# Nanobody substitutions against a bacterial toxin

The target is a bacterial toxin, or possibly one domain of it.

Target sequence: MYKLSNLAAKDFEGIFEYTLVNFGIRKADEYTKNLHDVLEVISPNPLIGIECTEIAVGVRRHNHSKHAIFYRYRTDDIFVIRILHQQMEPLKHFYFE

Starting nanobody, numbered sequentially along the chain: EVQLVESGGGLVQPGGSLTLSCAASGFIYRISSWAWYRQAPGKKRELVAGVLGEGRTLYMDSVKGRFTISRDNAKNSVYLQMNSLRAEDTAVYYCAALVYLSDDEAGVYWGQGTLVTVSS

Here is the predicted structure of the unmutated complex.
């Protein structure tokens, strides 16, 4: 089980829209479904991501395709903080839209 | 918790019409976007139509001009108007939504599905 910060929810929607505009509806569906599946893999195995202490204590990073997933382990789930494209500088974007 | 429930599926003849509905219940701060998916036996689930938070709609090519997605924010509901139905539209139809649960938390939710059968 995973939950999204509001910024991560916007990241997820933005990834779908970008993929839709550039690659079509089939690719948009495929990419976002694969992203969802990866989040469901991380949920029971939260230590699979690498600690990312340069951002904050307790934040972990897992790379998937062209994006990096930043999350925190919580008692009953993972909390996805951001989903950023690999070309983005994390420190510039982590706390901002 | 949050539940999505589809309705309106059934048996319809080719060329006929059908309206699917999906209602969300539970504690919901706001629903950002909705989508309809379908899955025919032996096939992958595919995105049929969506309506995004800013109101933009999208459709798979094979349903453009025949299907119309709409939402009613007051009822936390989404609809799929299906016209000019064909045998290849036979599938279980699922709704999905990106739901804000609070000012800092969101989740993705799916319905249980409603069967649409297009047959003579």

All structures and changes in binding described here are predictions, not measurements.

## CDR1 and CDR3 around target N6 and E13

The first candidate makes two CDR3 substitutions, Y100G and D103F, and is predicted to bind more weakly than its parent, the starting design. In the parent, Y100 rests against target N6 and A9, and the backbone of D103 hydrogen-bonds to target N6. Glycine removes the ring and loosens the loop, while phenylalanine adds bulk. Either could be responsible.

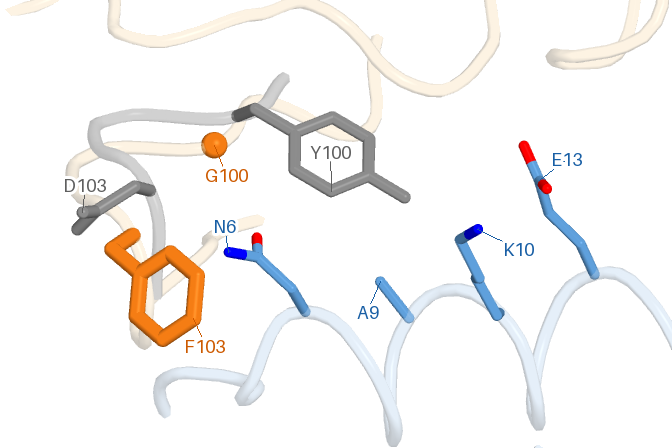
Y100G and D103F near target N6, A9, K10 and E13, with old side chains in gray, new ones in orange and target residues in blue. These views use one predicted model apiece and draw its polar contacts as dashes; some don't hold up in repeat predictions, and the text doesn't count them.

Pairing S32N in CDR1 with Y109E in CDR3 lowers computed binding. The parent's S32 hydrogen-bonds to target E13, whereas its Y109 only grazes target K3. Asparagine may be too long to reproduce the serine's bond, but the candidate has no reliable bound structure to confirm this.

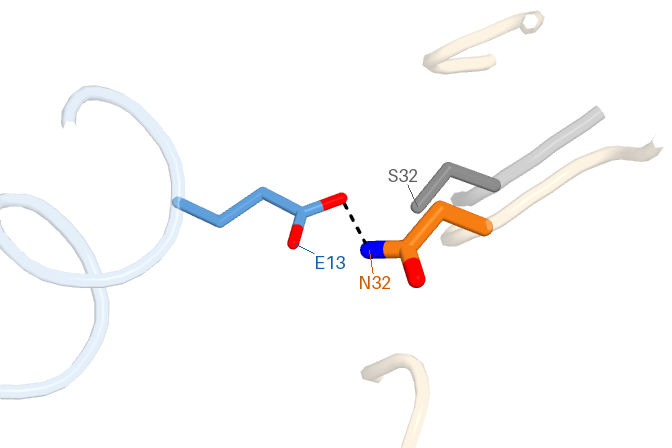
S32N beside target E13.

Y100F alone is predicted to impair binding. Phenylalanine keeps the ring that lies against target N6 and A9, so that packing does not explain the result. By inference the tyrosine hydroxyl matters, since nothing else is removed.

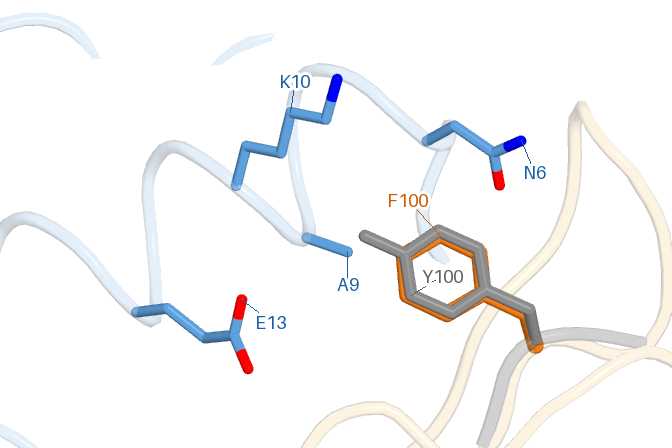
Y100F laid onto the parent's pose, with target N6, A9, K10 and E13.

The next candidate combines Y59K in CDR2 with L98N, L101Q and D104K in CDR3, and computed binding goes down. The parent's L98 touches target A9 and E13, and its L101 lies against target K3; the other two positions make only glancing contact. Polar amides may replace the leucines' packing poorly, though the added positive charge could also contribute.

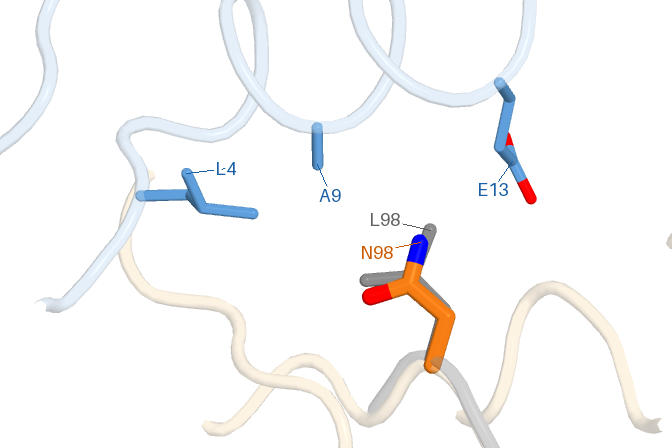
L98N overlaid on the parent's pose, near target L4, A9 and E13.

Together, S32A, L58I, Y100F and D103G are predicted to be harmful. Alanine cannot make the serine's hydrogen bond to target E13, and isoleucine reshapes a CDR2 side chain that sits on target F16, L20 and I25. Glycine may make CDR3 more flexible. Since Y100F is unfavorable by itself, the cost of the others is unknown.

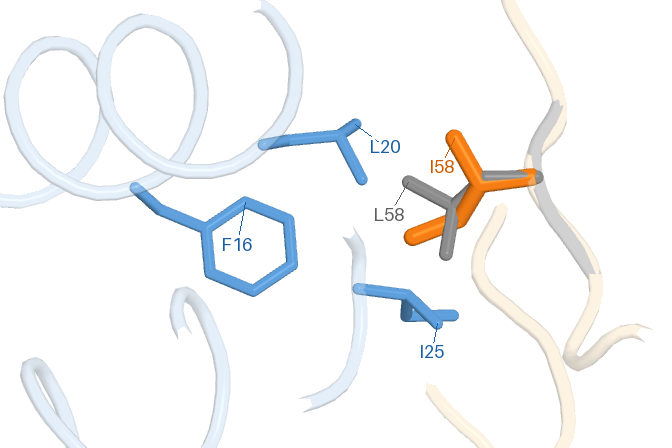
L58I placed on the parent's pose, with target F16, L20 and I25.

With L101P and D104T in CDR3, computed binding probably goes down, though this outcome is uncertain. The parent's L101 meets target K3, and its D104 brushes target L4, S5, N6 and F79. Proline restricts the backbone and threonine branches close to it, so the loop may be distorted.

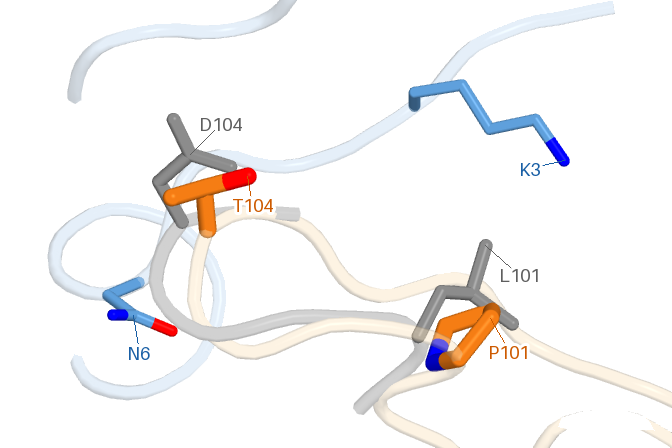
D104T and L101P near target K3 and N6.

S32Y is predicted to weaken binding. Tyrosine still has a hydroxyl, but holds it much farther from the backbone than the serine that bonds to target E13. The position seems to need a donor with a short reach. The starting design remains the parent.

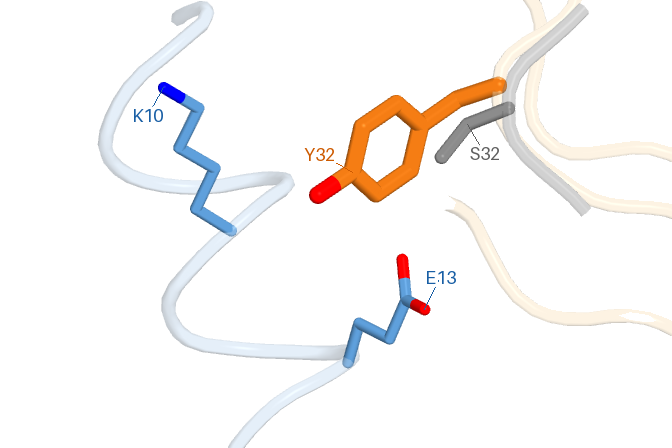
S32Y with target K10 and E13.

## CDR2 beside target E17

E54K, in CDR2, is predicted to improve binding. The parent's E54 puts a negative charge close to target E17. The lysine finds no lasting partner on the target, so the gain likely comes from relieving repulsion. Elsewhere, the backbone of binder G53 gains a hydrogen bond to target E13, while that of framework L47 loses one to target D29. This candidate becomes the parent.

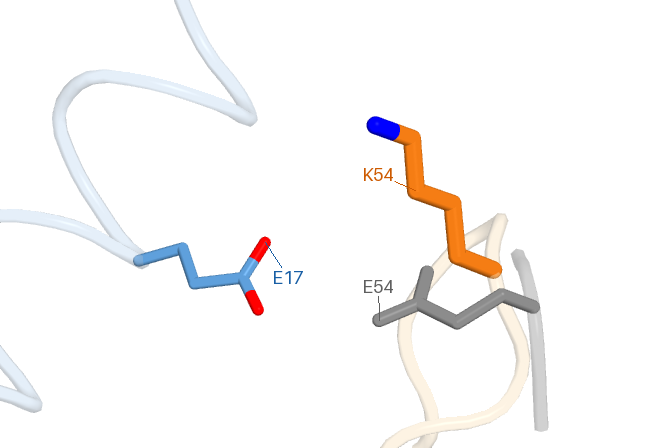
E54K beside target E17.

Adding L52F and D103E sends computed binding down. In the parent, L52 of CDR2 fits against target F16 and E17, where a rigid ring may be crowded. Binder D103 bonds to target N6 through its backbone, so that contact offers no obvious reason to prefer either acid.

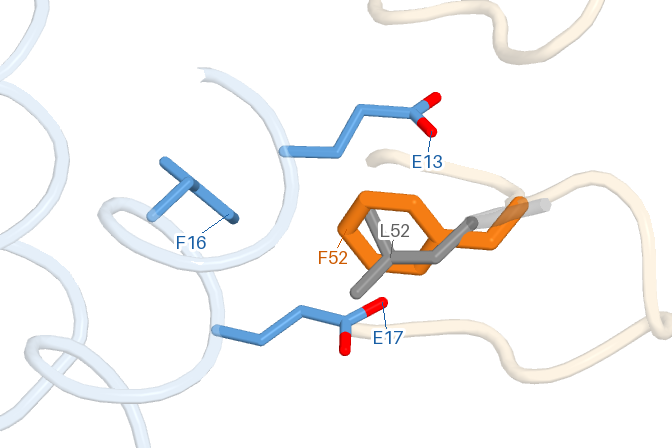
L52F near target E13, F16 and E17.

## CDR3 around target N6

Y100F, now made in the K54 parent, is predicted to bind far more weakly. The tyrosine again lies on target N6 and A9, and the candidate cannot be placed on the target with confidence. A loss in both backgrounds strengthens the case for the hydroxyl.

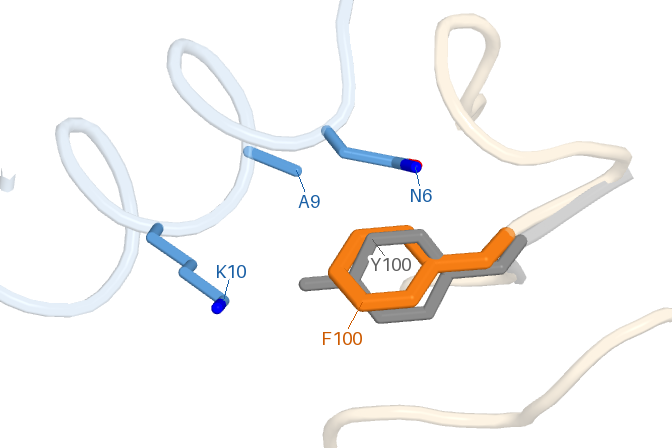
Y100F with target N6, A9 and K10.

With E105D, computed binding drops sharply. The parent's E105 lies against target K3 and F79, forms a salt bridge with target R74, and bonds through its backbone to target N6. Aspartate keeps the charge but is one methylene shorter. It may offer too little packing surface, or hold its carboxylate in an awkward place.

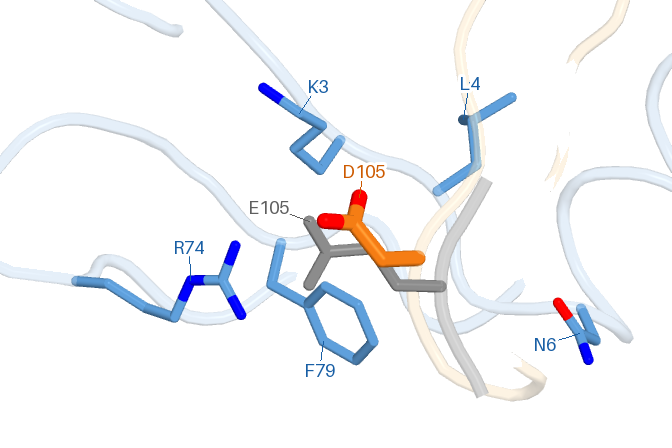
E105D laid onto the parent's pose, among target K3, L4, N6, R74 and F79.

## CDR2 along target F16 to I25

The candidate carrying K54S and L58Y is predicted to bind far more tightly. Binder S54 hydrogen-bonds to target E17, which the lysine did not steadily engage. Binder Y58 covers the same target residues as the leucine, F16, L20 and I25, and its broad ring may fill this hydrophobic patch better. The credit cannot be divided, and both substitutions pass into the new parent.

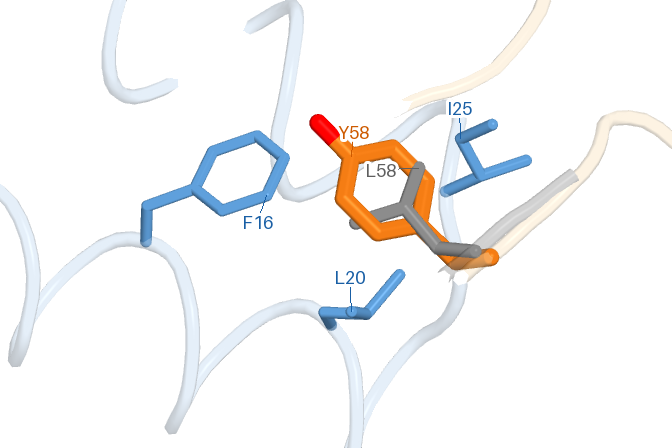
L58Y against target F16, L20 and I25.

## The loops across the target's N-terminal strand and helix

S54N with A106W is predicted to impair binding severely. The parent's S54 bonds to target E17, and its A106 in CDR3 makes a backbone-to-backbone hydrogen bond with target L4. Such a bond needs the chains close together, and tryptophan may force them apart. Asparagine may also lose the serine's bond.

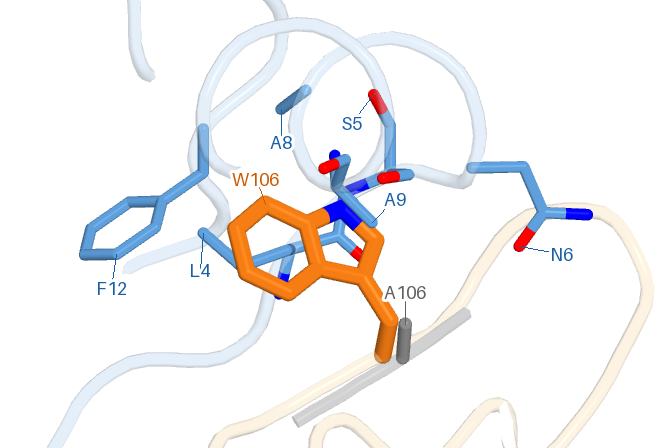
A106W overlaid on the parent's pose, with target L4, S5, N6, A8, A9 and F12.

Combining S32N, R56V, E105S and A106W greatly lowers computed binding. In the parent, R56 of CDR2 lies along target E17 and forms a salt bridge with it, which valine cannot do. Serine at binder position 105 offers little surface to target K3, and the other substitutions may disturb the bonds to target E13 and L4. No single cause can be isolated.

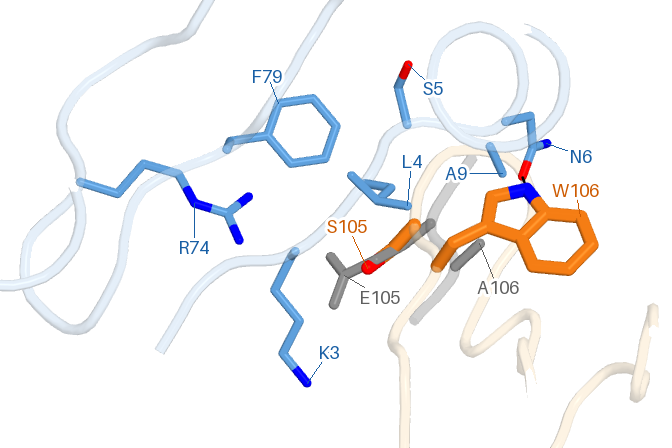
A106W and E105S near target K3, L4, N6, R74 and F79.

Y59D, S102P, E105I and V108I together raise computed binding. Binder I108 reaches target F12, where valine had no stable contact. Binder I105 stays against target K3 but gives up the salt bridge to target R74 and the backbone bond to target N6, suggesting that charge is dispensable here in this combination. Binder D59 only skims target I25, as the tyrosine did, and P102 loses the serine's faint contact with target N6.

Unchanged binder residues adjust too. R56 now touches target V21, D104 settles against target S5 and bonds to the backbone of target N6, and D103 loses its bond to that residue. The new packing plausibly helps, but no substitution is tested alone. All four are carried into the parent.

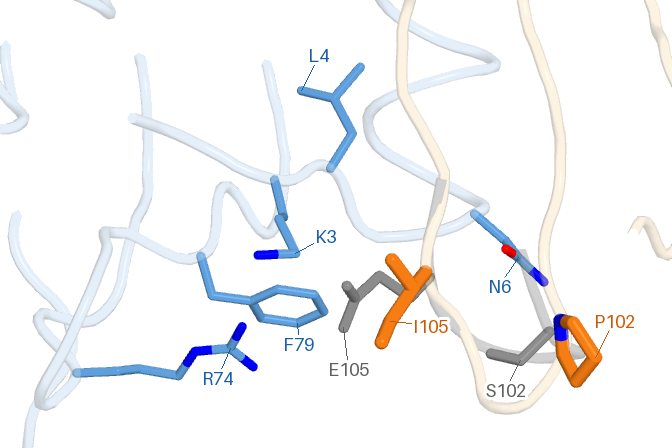
E105I and S102P with target K3, L4, N6, R74 and F79.

A candidate with S32K, L52K, R56H and D104F is predicted to bind much more weakly. Lysines might seem suited to target E13 and E17, but they replace a short hydrogen-bond donor and a leucine resting on target F16. Histidine is unlikely to keep the arginine's salt bridge, and the phenylalanine side chain cannot bond to the backbone of target N6. Any of these losses could matter.

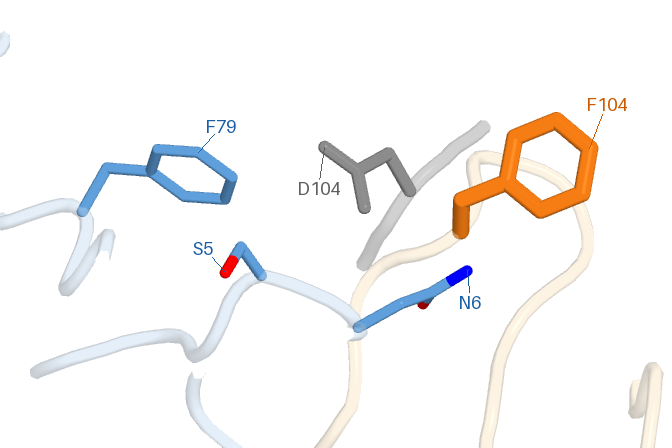
D104F placed on the parent's pose, near target S5, N6 and F79.

L52H, R56E, D104T and A106Y are jointly predicted to be very harmful. Binder E56 would face target E17 with a like charge, and histidine adds polarity beside target F16. In CDR3, threonine and the bulky tyrosine may upset the bonds to the backbone of target N6 and L4. Without a dependable model of this complex, these remain inferences, and the parent is kept.

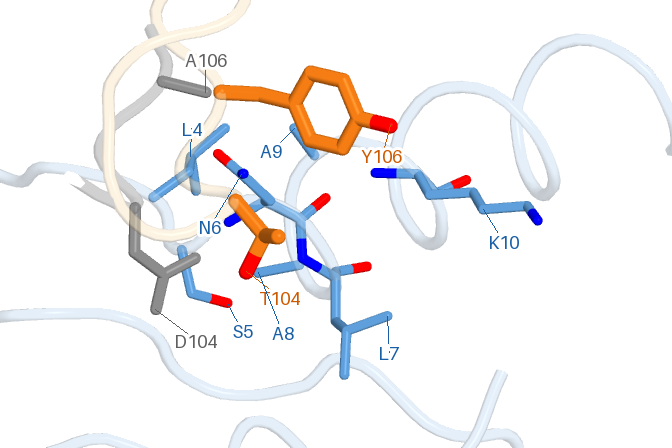
D104T and A106Y laid onto the parent's pose, along target L4 to K10.

## The whole interface

The best design carries E54S, L58Y, Y59D, S102P, E105I and V108I, and is predicted to bind far more tightly than the start.

Its sequence: EVQLVESGGGLVQPGGSLTLSCAASGFIYRISSWAWYRQAPGKKRELVAGVLGSGRTYDMDSVKGRFTISRDNAKNSVYLQMNSLRAEDTAVYYCAALVYLPDDIAGIYWGQGTLVTVSS

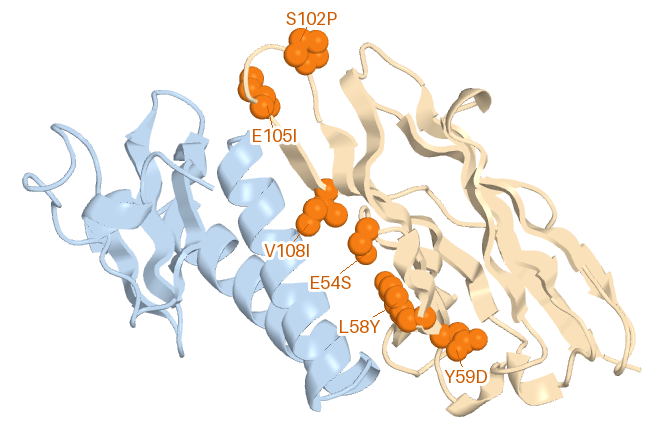
The final complex, with the target in pale blue, the binder in pale orange and side chains that differ from the start as orange spheres.

At target E13 and E17, the predictions favor well-placed hydrogen-bond donors. Binder S32, S33 and the G53 backbone serve the first glutamate, while S54 and the positively charged R56 serve the second. On the patch formed by target F16, L20 and I25, they favor hydrophobic and aromatic cover from binder L47, L52 and Y58, with framework Y37 bonding to target D29 nearby.

In CDR3, they favor tyrosine at position 100. In the final model it hydrogen-bonds to the backbone of target K10, which may explain why phenylalanine falls short. Aliphatic binder residues L98, I105 and I108 meet target A9, K3 and F12 respectively, while binder D104 and the small A106 hold the target's backbone.

The clearest things to avoid, each seen in a single substitution, are an acid at binder position 54, a bulky ring at 32, loss of the hydroxyl at 100 and aspartate at 105. Large aromatics at 106 and replacements for L52 or R56 also look unfavorable, though that evidence comes only from combinations.